Interviewer: What surface does this nanobody cover on its target, a type II toxin-antitoxin system RelE/ParE family toxin?

Designer: It covers the toxin's N-terminal strand and a largely hydrophobic patch on the neighbouring helices. All structures and binding changes here are computed, not measured.

Interviewer: The target sequence is: MFNLELSPDAFKFLKKSTKEVVSRVMNKIDKLREEPFPSDVKRIVNRKEKIFRVRVGDYRIQYIVDQTKNTIIISQIAKRARAY

The starting nanobody, numbered sequentially rather than by an antibody scheme, is: QLQLVESGGGLVQAGGSLRLSCTASGFGFSMGWFRQGPGKEREFVASIIVLTGKTYYADSVKGRFTISRDNAKNTLYLQMNSLKSEDTAVYYCAAGWSVSSGGYLEESFVLYWGKGTRVTVSS

A model of the two together, with the target as the first chain:
């Protein structure tokens, strides 16, 4: 099981979110702490550092896996923009 | 950049109660209380995940101490009941952006400390 770090930006996003969104996102993060590379994971290309992304409904979670500190670092949480 | 100020310490008789407060300029992802008794290493007391309200306690205080927070006032509390002489310590408010694999605020993850407030439990 991994330690968890939440960036200030990710924390700020969740503070503005409904309880339902917080619960869904945090449940997904807890699953990442047990298995950081689920089958639905995507790696963001064009970076020297390995940044990973998973989905929770209309939201995307970007994170880094620091194996040396046994830590998952949540760098960003964002909602997909709706087309108008 | 977070500033934490504890209050509520003092002298209390064994079996008594005391409530500590920590006024913060803002909360971190995890908030907690640590203590350091005379001649002892600083130890974890309790922590809370601000977003979810989940709480964690050291075995030595479980059932006697309660951590809580008031998000509107940016204030963290520690209600201490059934106090023992072993609870005599300087109590520190703590904050960070990380939690351990067990979910609590481990001392190595603390980024911001308060100045401490002294609690003395007389027999």

Binder F29, in CDR1, nestles against target L4, L6, F11 and M26. True or false: F29→Y would favor binding.

Designer: False; it is predicted to disfavor binding strongly. No reliable pose emerges, but burying a hydroxyl among those greasy side chains is probably costly.

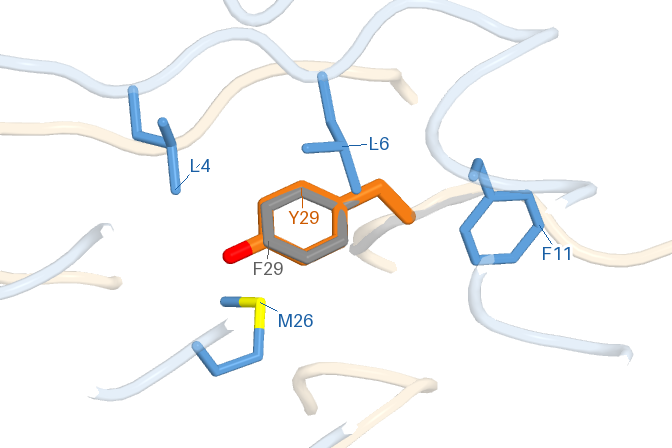
F29→Y, with the old side chain gray, the new one orange, and target L4, L6, F11 and M26 blue. Only one of the repeated predictions is pictured each time, with dashes for its possible hydrogen bonds; the text counts only contacts that most of the models share.

Interviewer: Binder S101, in CDR3, makes backbone hydrogen bonds to target N3 and R33. Would S101→Y leave binding unaffected?

Designer: No, predicted binding drops. Tyrosine keeps those bonds and adds contact with target M1 and F2, so accommodating the ring may cost more than its packing returns.

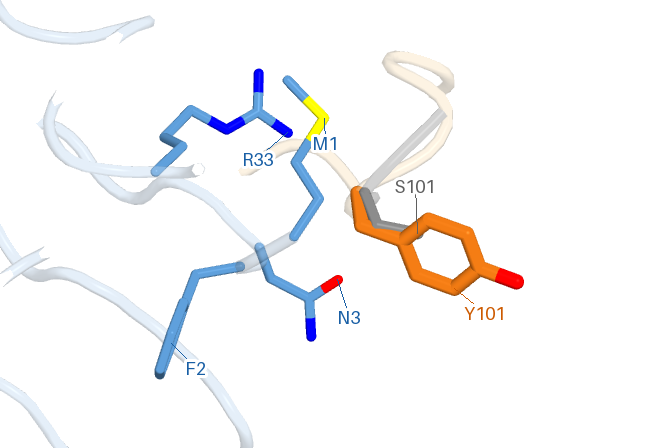
S101→Y beside target M1, F2, N3 and R33.

Interviewer: Binder W97, in CDR3, pairs backbones with target L6 and rests against P8 and F11. Does W97→R make the binder less sticky?

Designer: Yes, less sticky in the prediction. Arginine keeps the pairing and the P8 contact and adds a hydrogen bond to L6's backbone, while binder F27 settles against target F11 and K15. Position 97 loses its packing against F11, which probably matters more.

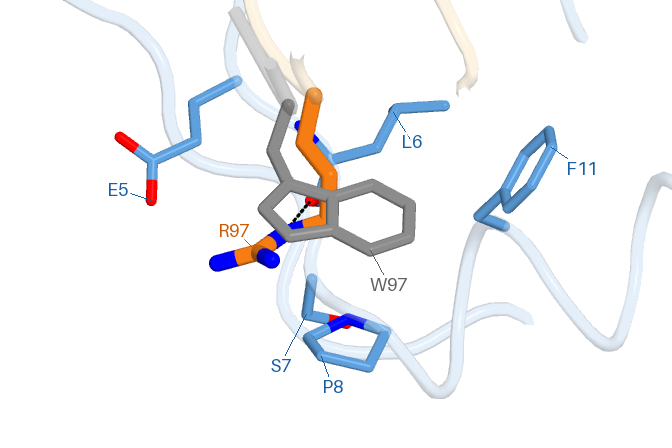
W97→R with target E5, L6, S7, P8 and F11.

Interviewer: Binder S100 hydrogen-bonds through its backbone to target R33. Does S100→M gain or lose affinity?

Designer: It loses a great deal of predicted affinity and cannot be placed with confidence. A long, nonpolar side chain may suit this part of CDR3 poorly.

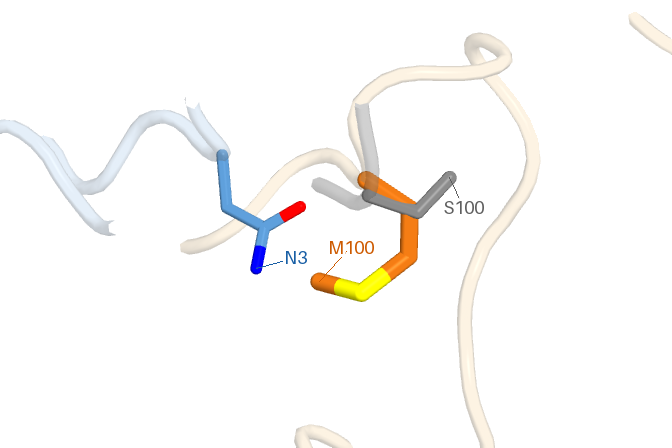
S100→M near target N3.

Interviewer: Quick question about the same serine, bonded to target R33: does S100→N improve binding?

Designer: Yes, predicted binding goes up, and this becomes the running best. The backbone bond stays, while binder T52 now meets target M26 and binder V99 meets target L4. Asparagine may favor a loop shape that seats the binder more closely.

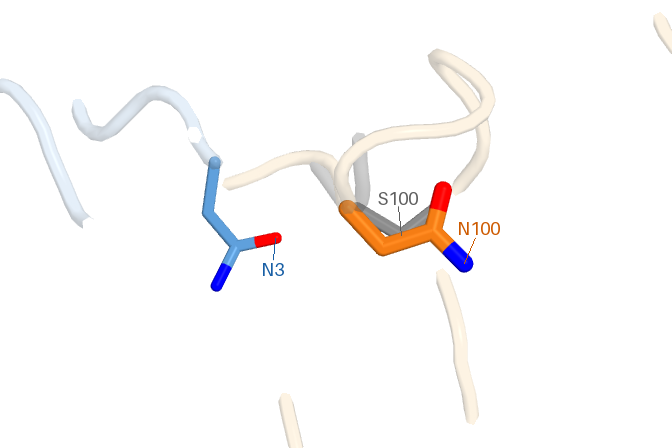
S100→N near target N3.

Interviewer: Binder N100 now holds that bond to target R33. Would ordering N100→L give me a better binder?

Designer: No, a much worse one is predicted, with no dependable pose. Leucine is close to asparagine in size, which suggests that polarity or backbone preference matters here.

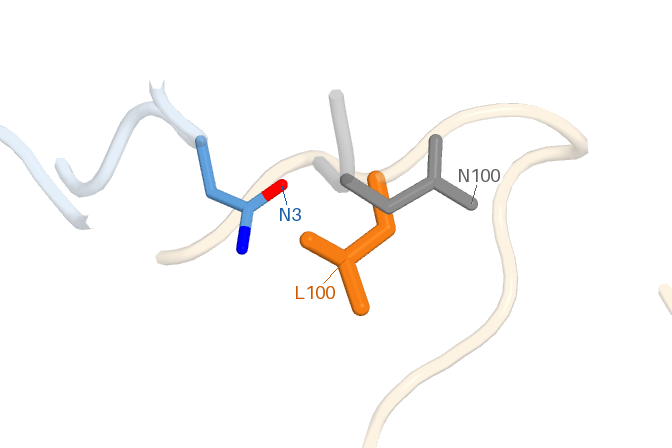
N100→L near target N3.

Interviewer: Back to binder W97, lying along target L6, P8 and F11. True or false: relative to the running best, W97→I would favor binding.

Designer: False; modelled binding falls sharply, and the placement is uncertain. Isoleucine is hydrophobic but presumably cannot replace the broad face of the indole ring.

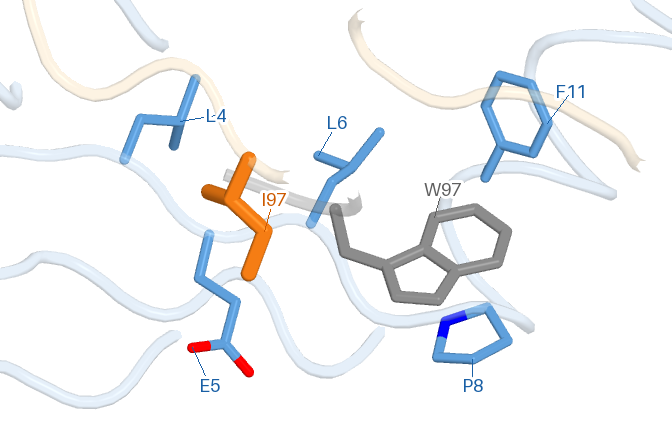
W97→I laid onto the earlier design's pose, with target L4, E5, L6, P8 and F11.

Interviewer: Binder S101 now touches target M1 as well as bonding to N3 and R33. Is it true that S101→W would leave binding unaffected?

Designer: No, computed binding drops steeply. There is no trustworthy pose to inspect, but as with tyrosine, the ring may be too bulky beside the target's N-terminus.

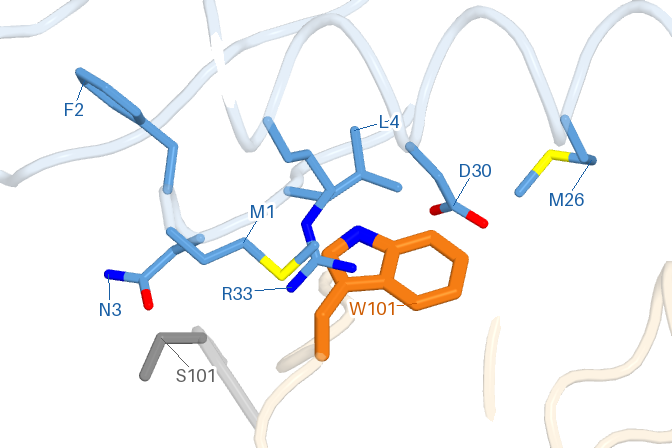
S101→W laid onto the earlier design's pose, with target M1, F2, N3, L4, M26, D30 and R33.

Interviewer: Binder V99, in CDR3, pairs backbones with target L4 and leans against it. With V99→I, does the binder become less sticky?

Designer: No, it is predicted to become stickier, so I99 joins N100 in the running best. The contacts are the same. Isoleucine shares valine's preference for strands, and its extra carbon may fill the space beside L4 better.

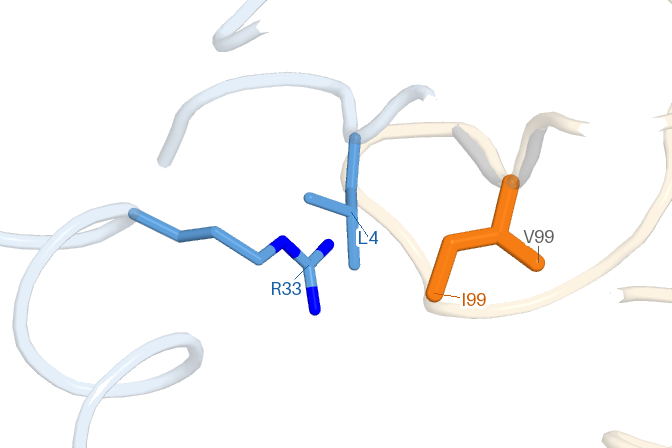
V99→I with target L4 and R33.

Interviewer: Binder V50, in CDR2, only grazes target F11. Tell me whether V50→I gains or loses affinity.

Designer: Neither; predicted affinity is about the same, so valine stays. Isoleucine does pack against F11, but that extra contact apparently adds little.

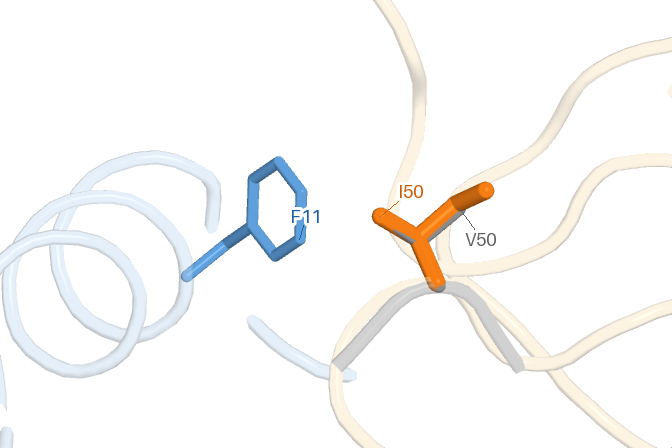
V50→I beside target F11.

Interviewer: Binder S98, in CDR3, sits against target E5. Does S98→N make it bind better?

Designer: No, it is predicted to bind far worse. Asparagine keeps the contact and adds a hydrogen bond to E5, but binder T52 loses target M26. A larger residue between the backbone-paired positions may shift how the binder sits.

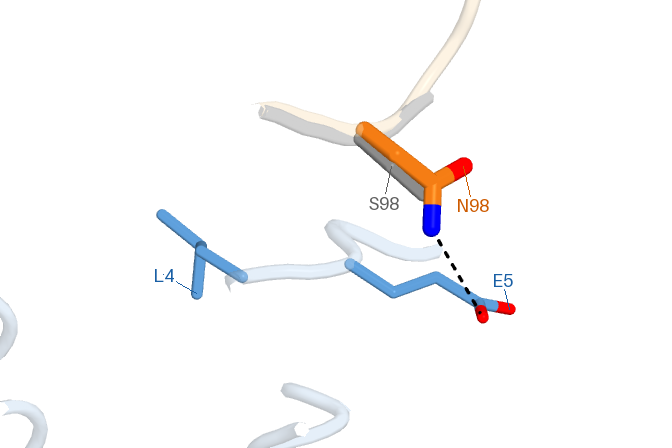
S98→N with target L4 and E5.

Interviewer: Binder S101 still has its backbone bonds to target N3 and R33. Would ordering S101→F give me a better binder than I have now?

Designer: No, the prediction is a far worse binder. Those bonds survive, so the contacts don't explain the loss. Together with tyrosine and tryptophan, it suggests that aromatic bulk fits poorly here.

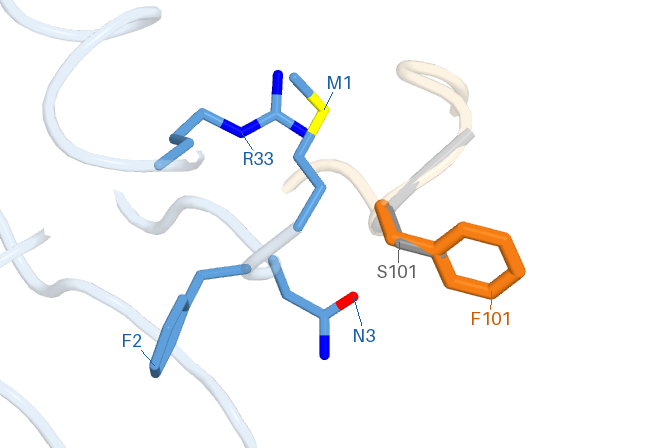
S101→F beside target M1, F2, N3 and R33.

Interviewer: Binder F29 spans target L4, L6, F11 and M26. True or false: F29→A would favor binding.

Designer: False; a large loss is predicted. Alanine reaches only L6 and F11. Binder V50 picks up target F11, but binder T52 loses target M26, and binder S101 loses its bond to target R33. Removing the ring probably leaves the hydrophobic patch underfilled and unsettles the other loops.

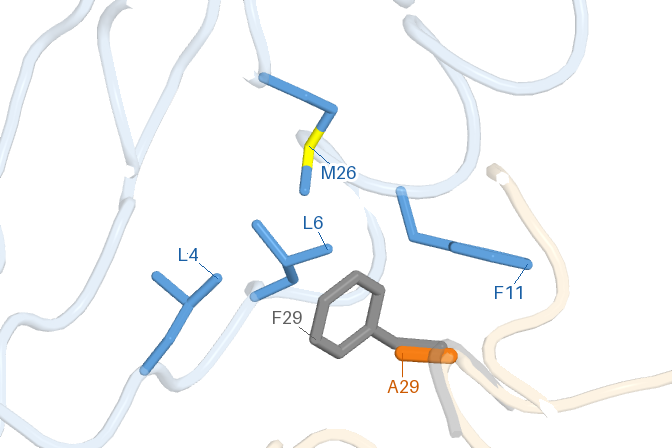
F29→A among target L4, L6, F11 and M26.

Interviewer: Binder G28, in CDR1, hardly reaches target F11. Would G28→L leave binding unaffected?

Designer: No, predicted binding rises, and L28 is carried forward with I99 and N100. Leucine also just brushes F11, so the contacts offer no explanation. Replacing a flexible glycine might steady the loop that presents binder F29.

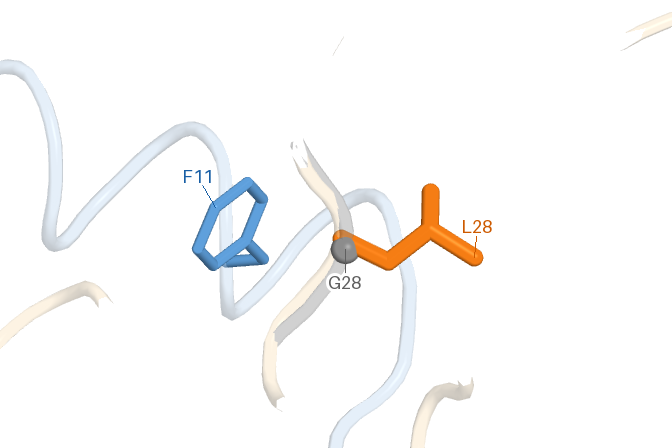
G28→L near target F11.

Interviewer: With binder L28 just brushing target F11, does L28→W make the binder less sticky?

Designer: Yes, much less sticky, as modelled. Tryptophan makes only marginal contact too, while binder F27 now presses on target F11 and K15. The large ring may rearrange CDR1 unfavorably.

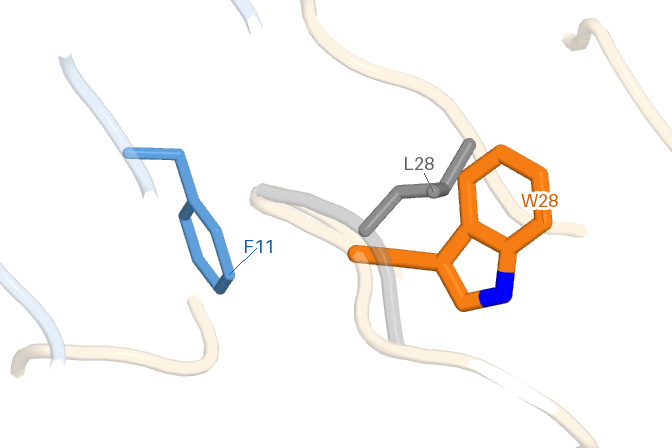
L28→W near target F11.

Interviewer: Binder N100 has its backbone bond to target R33. Does N100→Q gain or lose affinity?

Designer: It loses predicted affinity heavily. Glutamine keeps the bond and touches target N3, but binder F109 loses N3 and binder S101 loses its bond to target R33. The longer amide seems to displace its neighbours, so polarity alone is probably not enough.

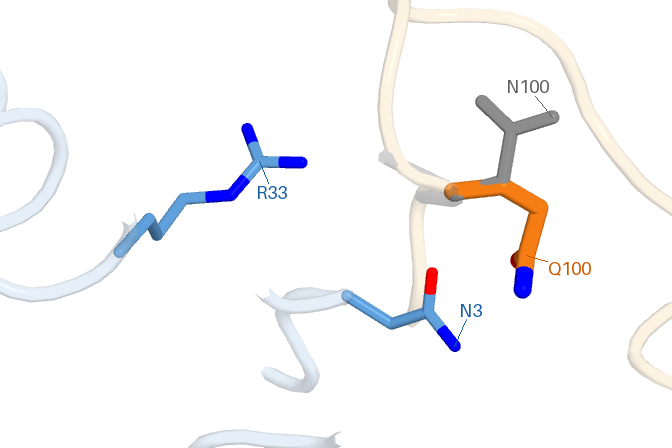
N100→Q with target N3 and R33.

Interviewer: Quick question on binder L28, at the fringe of target F11: does L28→F improve binding?

Designer: No, computed binding is far weaker. Phenylalanine scarcely meets F11, and binder F27 again lies against target F11 and K15. Both aromatics may distort a loop that accommodates leucine.

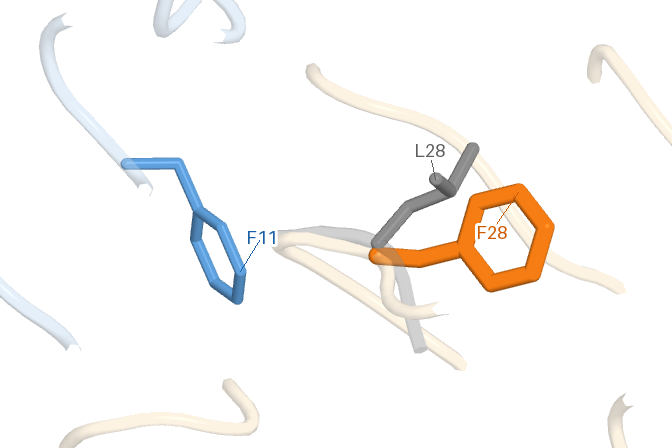
L28→F near target F11.

Interviewer: Binder F27 itself only skims target F11. Would ordering F27→H give me a better binder?

Designer: No, a worse one is expected. Histidine packs against target F11 and K15, so lost contact isn't the explanation. Partly burying a more polar ring may be costly, or this loop arrangement may itself be unfavorable.

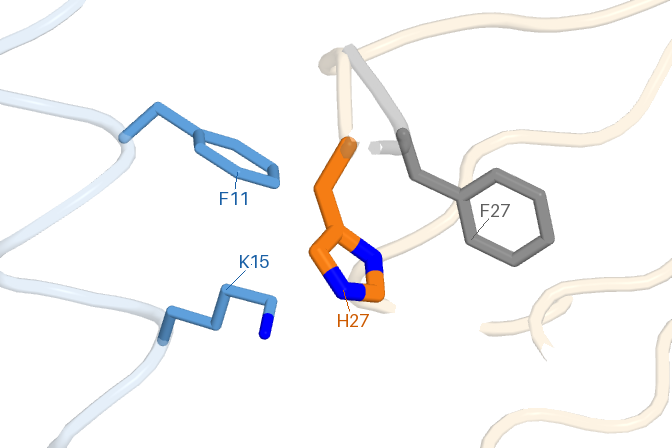
F27→H with target F11 and K15.

Interviewer: Binder S98 lies against target E5. True or false: relative to the running best, S98→W would favor binding.

Designer: False; predicted binding is far weaker, with no convincing pose. As with asparagine, the likely problem is too much bulk where CDR3 runs along the target's strand.

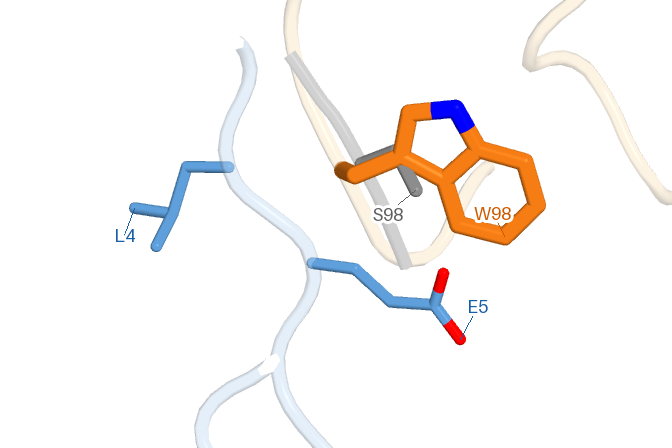
S98→W with target L4 and E5.

Interviewer: Which design comes out best overall?

Designer: The one carrying G28→L, V99→I and S100→N. It is predicted to bind far better than the starting nanobody, and its interface is modelled with confidence.

Its sequence is: QLQLVESGGGLVQAGGSLRLSCTASGFLFSMGWFRQGPGKEREFVASIIVLTGKTYYADSVKGRFTISRDNAKNTLYLQMNSLKSEDTAVYYCAAGWSINSGGYLEESFVLYWGKGTRVTVSS

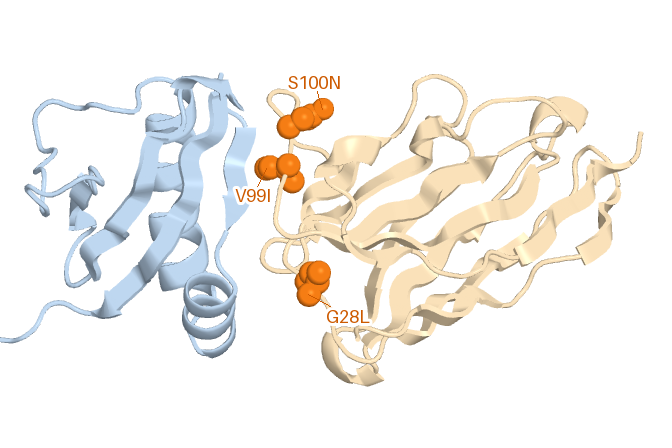
The final complex, with the target pale blue, the binder pale orange, and the side chains that differ from the start as orange spheres.

Interviewer: So what does this target want from a binder?

Designer: The predictions favor backbone pairing along its N-terminal strand and hydrophobic cover over the adjoining helices. Binder W97 and I99 pair with target L6 and L4, respectively. Position 97 does best with a broad aromatic against target P8 and F11, and position 99 with isoleucine rather than valine. Binder F29 supplies a fully nonpolar ring for the patch formed by target L4, L6, F11 and M26.

Around that core, binder L51 covers target F11, L14 and K15, binder T52 meets target M26, and binder F109 meets target N3, though no trial tests alternatives at those positions.

Elsewhere in the binder's CDR3, the predictions favor short, polar side chains: serine at 98 and 101, and asparagine at 100. In CDR1, they favor leucine at 28 and phenylalanine over histidine at 27. They disfavor aromatics at 28 or 101, larger residues at 98, long or greasy ones at 100, losing the ring at 29 or 97, and adding a hydroxyl at 29. An added contact or hydrogen bond is a poor guide on its own, since several variants gain one and are still predicted to bind worse.